Engineer: The target is DNA-directed RNA polymerase subunit Rpo6: MWPTDRLTRFEVARIVGARALQIALGAPVLVKLKKGEKFNPIELAKREFMEGIVPITVKRPLPTGEKVVIDIKKAIKNWIKEYGSL

The starting design is a nanobody: QVQLQESGGGLVQPGGSLRLSCAASGSISSTNIMGWYRQTPGNQRELVATITYGGNTDYADSLKGRFTISRENAENTVYLQMNSLKPEDTAIYYCKYLEMVSLGDFAKYWGQGTQVTVSS

Folding the sequences together gives this model.
């Protein structure tokens, strides 16, 4: 059974890295910059991720060769919850 | 490094209210998520509520409607308003701070906890 509501650390890094690249190439930023904050695509992407609003569709290939769409908002929520467990 | 200081715990009768506070100090990141967890003897800590830096909240399903999490970023402080308290809410309440340090790498910090006791 392949969980579609969870993310590995590798997947988190790829999501945030991909979003940072989109922002660096001119995509609209989905969080507000703080007063006097320098534009930093990586930091803005990290903030979008932690807010659960990263606009990226993730498709994970199954061993069968089929791909499943990951529910990113649910996966981010579960990732944060798991880091809250002892 | 981040340090957390909880306050506001105590003894209250069923149906009463308490407001917990957690002040964060040190190197505070705008990627942080802060939250409240609680623990009873013999059990693992359980999630109560979380709040993102931008104010997005999430609650344990069983506690929705009775507890409200909020934050004041100018003071780096998170609050838990607990209403209609029940004896089963008796626990040590812990503040947690989570941030993304680098891509896919996280740091977490816990407070020392504050006791909440609900008894008739």

How does it sit?

Analyst: Mostly against the target's helices. Numbering runs sequentially along each chain, with no antibody scheme. The binder's CDR3 lays L98, M100, L103 and F106 over a largely hydrophobic target surface that includes V16, M50, W79 and Y83. In CDR1, I33 meets target M50 and I80, and S30 hydrogen-bonds to target R47. CDR2 hydrogen-bonds to target E51 and forms a salt bridge with target K77. All structures and binding effects here are computed, not measured.

Engineer: The first trial combines Y53E and M100D. Does that leave binding better or worse than the start?

Analyst: Far worse, by prediction. Binder Y53 in CDR2 rests against target K34, and M100 in CDR3 against target V16, K46, F49 and M50. The variant has no reliable modelled placement, so its contacts are unknown. Burying aspartate's charge in a hydrophobic patch is plausibly costly, but either substitution could be responsible.

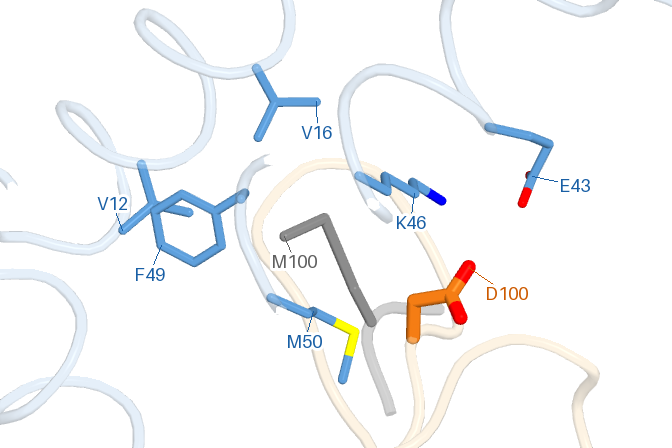
M100D with target V16, K46, F49 and M50, showing the old side chain in gray, the new in orange and target residues in blue. The close-ups each come from a single predicted structure, whose polar contacts are dashed; the description keeps to bonds found in a majority of the models.

Engineer: Would it bind better or worse after Y53R and L103V?

Analyst: Worse, the prediction says. Binder R53 gives up the contact with target K34 and makes a backbone hydrogen bond to target E51. In CDR3, the shorter V103 keeps target A13 and V16 but no longer reaches K46. Either loss could matter.

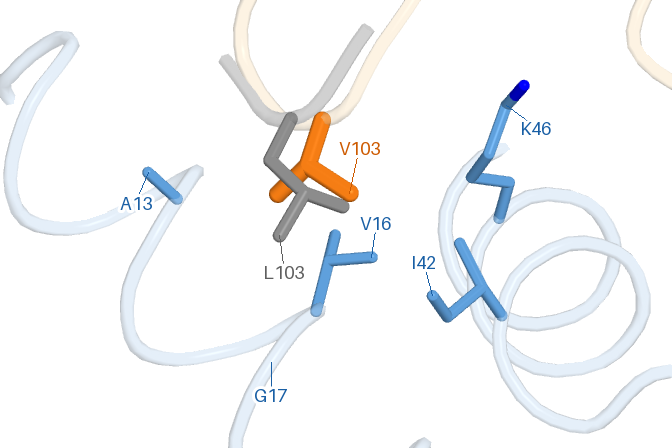
L103V with target A13, V16 and K46.

Engineer: Is the L98I variant worse at binding than the running best?

Analyst: No, they're predicted to be comparable. This CDR3 residue trades target M50, I80 and Y83 for W79. Isoleucine branches differently but is similarly hydrophobic, which may be enough here. A tie isn't carried forward, so the start remains the running best.

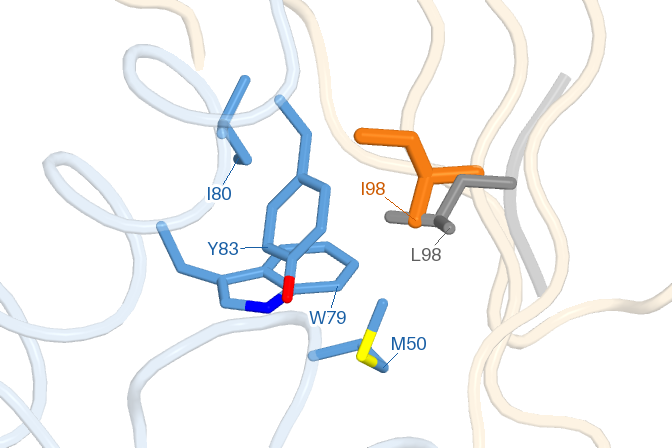
L98I with target M50, W79, I80 and Y83.

Engineer: What is the expected binding outcome of E99D?

Analyst: Probably unchanged. Either acid at this CDR3 position only grazes target M50, so shortening it likely costs little. Elsewhere, binder T31 gains contact with target R47, and binder V101 loses its backbone hydrogen bond to target K46.

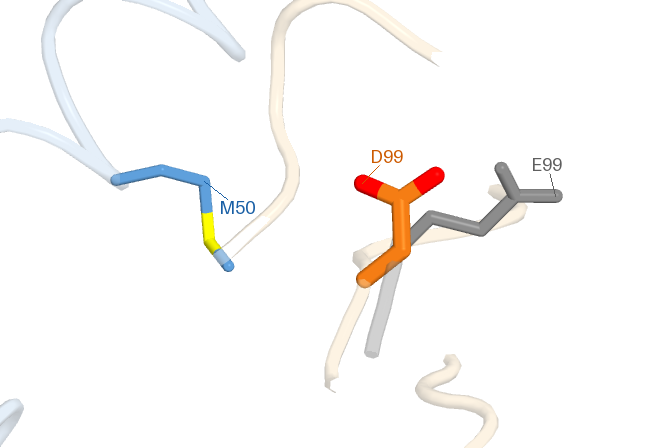
E99D with target M50.

Engineer: Tell me whether D105E leaves binding better or worse.

Analyst: Neither; predicted binding is about equal. Binder D105 in CDR3 just brushes target R9, and the longer glutamate finds no lasting partner. The V101 backbone bond to target K46 disappears again, which suggests it is dispensable.

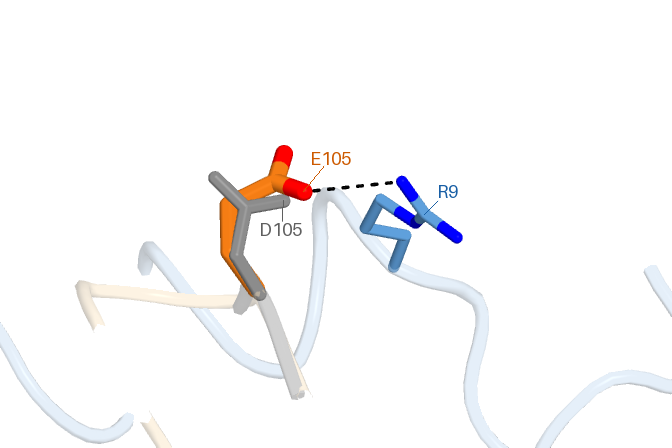
D105E with target R9.

Engineer: Would binding be better or worse after F106D?

Analyst: Worse, as modelled. The CDR3 phenylalanine nestles among target V12, M50, W79 and Y83. Aspartate keeps only W79 of those and gains a salt bridge with target R9, while binder K96 loses contact with target G84. The charge pair apparently cannot replace the ring's hydrophobic burial.

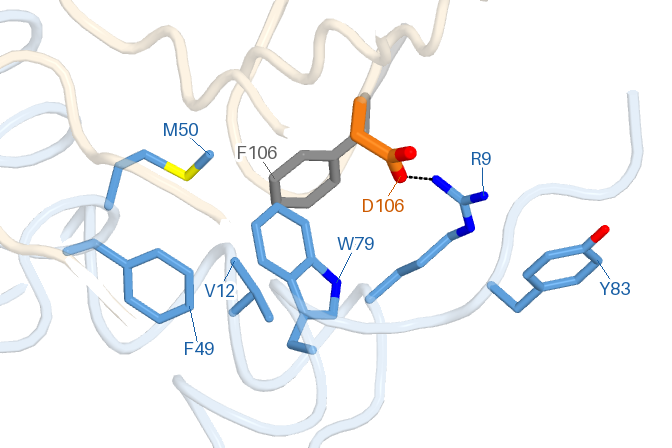
F106D with target R9, V12, M50, W79 and Y83.

Engineer: Is the N56D variant a weaker binder than the running best?

Analyst: No, the predictions are comparable. Binder N56 in CDR2 skims target E51, whereas aspartate forms a salt bridge with target K77. Binder S30 also settles against target R47, and the V101 backbone bond goes. Exposed salt bridges often add little, since water already satisfies both charges.

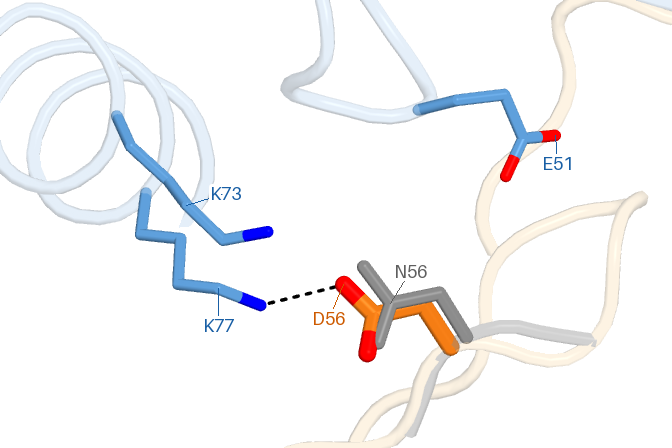
N56D with target E51, K73 and K77.

Engineer: What outcome is expected from F106S?

Analyst: Probably diminished binding. Binder S106 still meets target W79 and Y83 but loses V12 and M50. Serine is uncharged, so this and the aspartate result both point to the missing hydrophobic bulk.

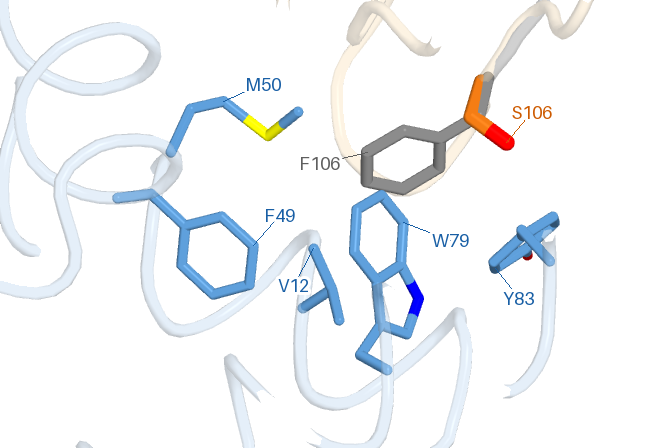
F106S with target V12, M50, W79 and Y83.

Engineer: Tell me whether T31V with G54R leaves binding better or worse.

Analyst: Predicted binding is far worse. Binder residue 31 in CDR1 shifts from target K46 to R47. In CDR2, R54 keeps glycine's backbone bond to target E51 and also leans against it. Binder V101 and L103 both lose target K46, while binder K108 gains a hydrogen bond to the backbone of target L86. The loops may sit less well, but the two substitutions can't be separated.

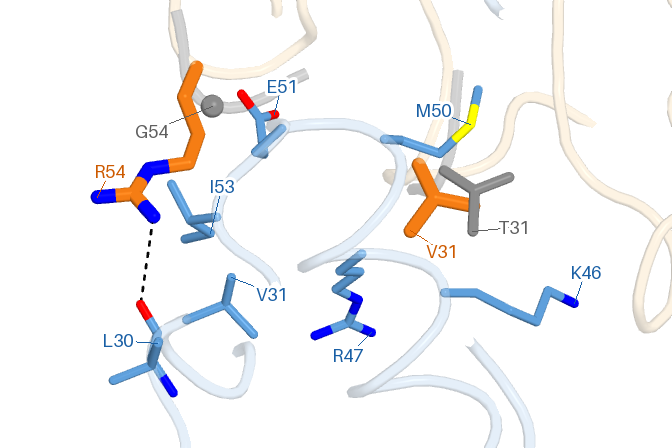
T31V and G54R with target K46, R47, M50 and E51.

Engineer: Would it bind better or worse after T31I and L103A?

Analyst: Worse, according to the prediction. Binder I31 leaves target K46 for R47 and M50, and neighbouring S30 loses its hydrogen bond to R47. Binder A103 keeps target A13 and V16 but, like valine, falls short of K46. A small side chain may underfill that site, though neither trial isolates the effect.

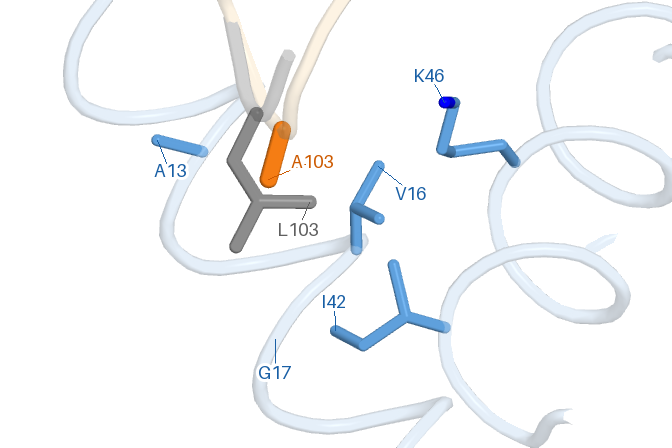
L103A with target A13, V16 and K46.

Engineer: Is the variant with I33P and L103F worse at binding than the running best?

Analyst: Yes, far worse in the prediction. Binder P33 in CDR1 retains target M50 and I80, and F103 keeps target A13 and V16 while exchanging K46 for G17 and I42. Binder K96 and V101 lose their hydrogen bonds and L98 loses target M50, although T31 gains target R47 and D58 pairs with target K81. Proline restricts the backbone and might shift the loops, but this trial can't assign the blame.

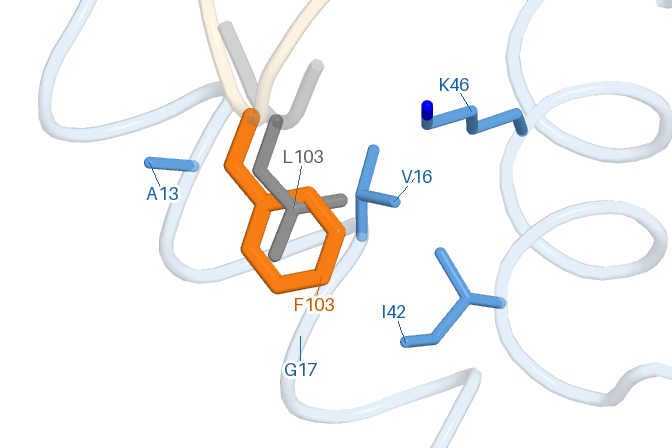
L103F with target A13, V16, G17, I42 and K46.

Engineer: What is the expected binding outcome of I33W?

Analyst: Probably weaker binding. Binder W33 keeps target M50 and I80 and adds a hydrogen bond to the M50 backbone, but binder L98 loses M50. The large ring may crowd a site that isoleucine already fits.

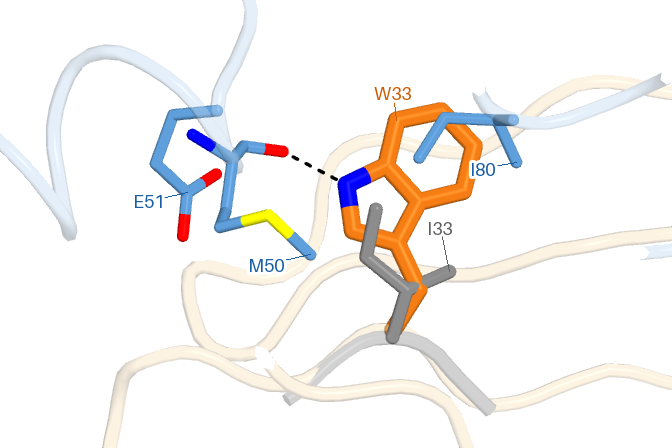
I33W with target M50, E51 and I80.

Engineer: Does S30T leave binding better or worse?

Analyst: Neither; it is predicted to be about equal. Threonine preserves the CDR1 hydroxyl and the hydrogen bond to target R47. It adds contact with target K34 and R47, to no evident benefit.

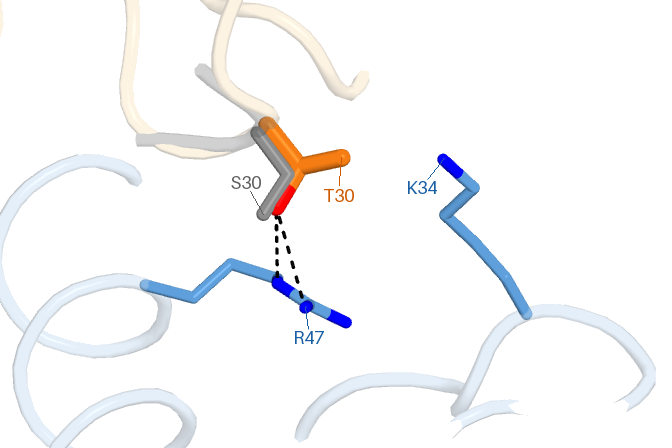
S30T with target K34 and R47.

Engineer: Would it bind better or worse after T52L?

Analyst: Worse, by prediction. Binder T52 in CDR2 both touches target E51 and hydrogen-bonds to it. Leucine keeps the touch but has no hydroxyl to offer the carboxylate, which likely explains the drop. A new bond from binder K108 to the backbone of target Y83 doesn't compensate.

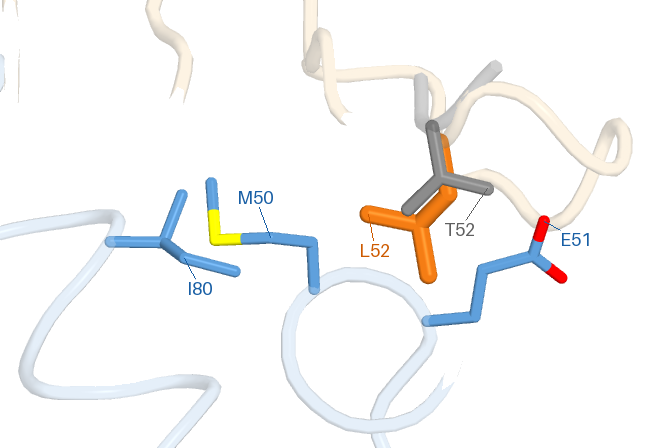
T52L with target M50, E51 and I80.

Engineer: Is the variant with N32S and V101T worse at binding than the running best?

Analyst: No, it's predicted to be better, and it becomes the running best. Binder residue 32 in CDR1 has no persistent target contact either way, and T101 in CDR3 keeps valine's backbone bond to target K46. The changes lie elsewhere. Binder K108 takes over the bond to target Y83's backbone from K96 and meets target G84, which binder Y37 leaves. Binder S30 gains contact with target R47, and F106 loses target V12. These contacts don't clearly explain the gain, and neither substitution can be credited alone.

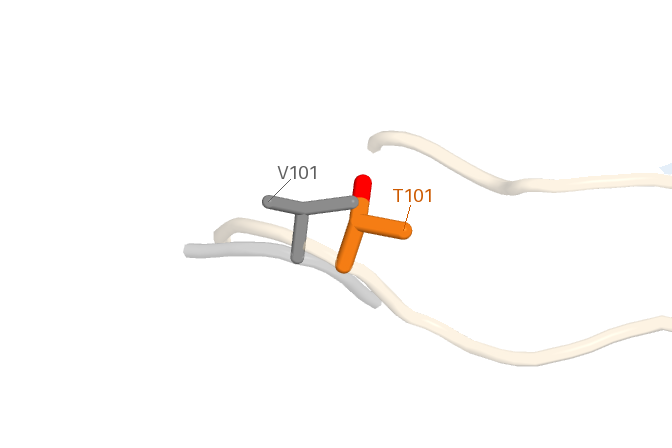
V101T, with no target residue near enough to be drawn.

Engineer: On that background, what is the expected outcome of G104D?

Analyst: Probably much weaker binding. Binder G104 in CDR3 makes a backbone hydrogen bond to target W79. With aspartate, that bond moves to target R9, which the residue also lies against. Binder K108 loses target Y83 and G84, while framework L47 meets target K81. Glycine may allow a loop shape that aspartate resists.

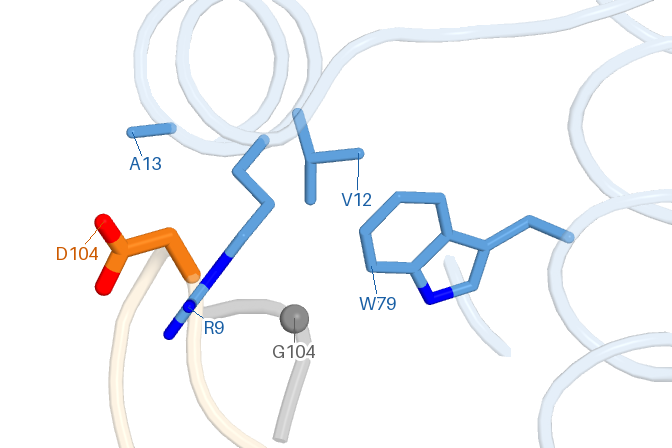
G104D with target R9, V12, A13 and W79.

Engineer: Tell me whether L103F alone leaves binding better or worse than the running best.

Analyst: Better, as predicted here, so it is carried forward. Binder F103 keeps leucine's contacts with target A13, V16 and K46 and extends to I42, plausibly filling the hydrophobic patch more fully. That casts suspicion on I33P in the earlier pairing, although the background differs too.

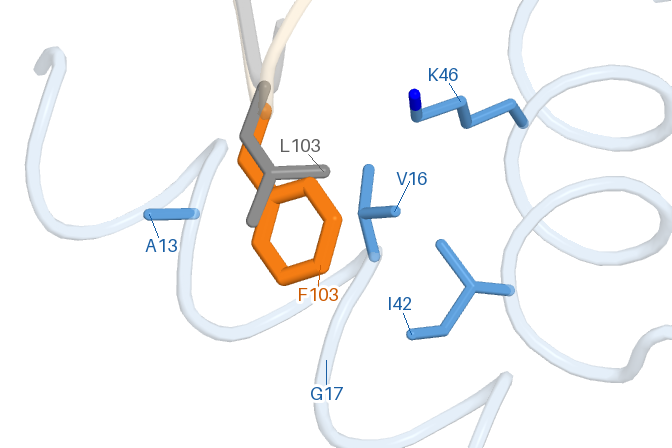
L103F with target A13, V16, I42 and K46.

Engineer: Which design comes out best overall?

Analyst: The one carrying N32S, V101T and L103F, predicted to bind better than the start and with a confidently modelled interface: QVQLQESGGGLVQPGGSLRLSCAASGSISSTSIMGWYRQTPGNQRELVATITYGGNTDYADSLKGRFTISRENAENTVYLQMNSLKPEDTAIYYCKYLEMTSFGDFAKYWGQGTQVTVSS

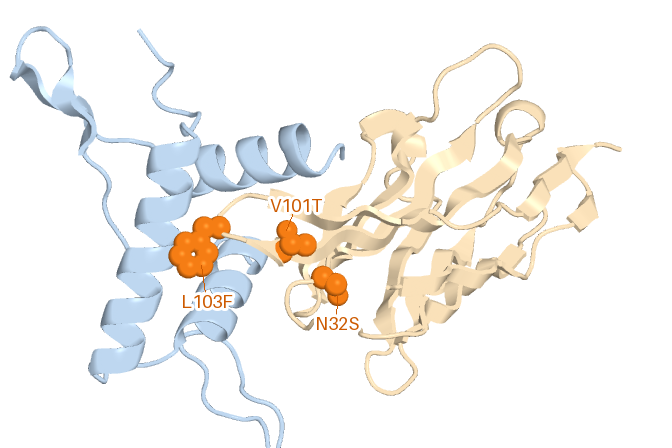
The whole final complex, with the target in pale blue, the binder in pale orange and the side chains that differ from the start as orange spheres.

Engineer: So what does this target want from a binder?

Analyst: The predictions favor large hydrophobic side chains in CDR3. In the final design, F103 covers target A13, V16, I42 and K46, and F106 covers target M50, W79, I80, Y83 and G84. M100 lies against target K46, F49 and M50, though it is never changed alone. The predictions also favor glycine at binder 104, isoleucine at 33 against target M50, and a hydroxyl at 52 for target E51.

Around that core, binder S30 bonds to target R47, D58 and D105 pair with target K77 and R9, and K96 and K108 bond to the target's backbone around G84. Conservative substitutions at binder 30, 56, 98, 99 and 105 make little predicted difference.

The predictions argue against small polar or charged residues at 106, tryptophan at 33, leucine at 52 and aspartate at 104. Shrinking 103, an acid at 100, proline at 33 and the substitutions tried at 31, 53 and 54 are also suspect, but only from paired trials. An added salt bridge or hydrogen bond seems a poor trade for a good hydrophobic fit.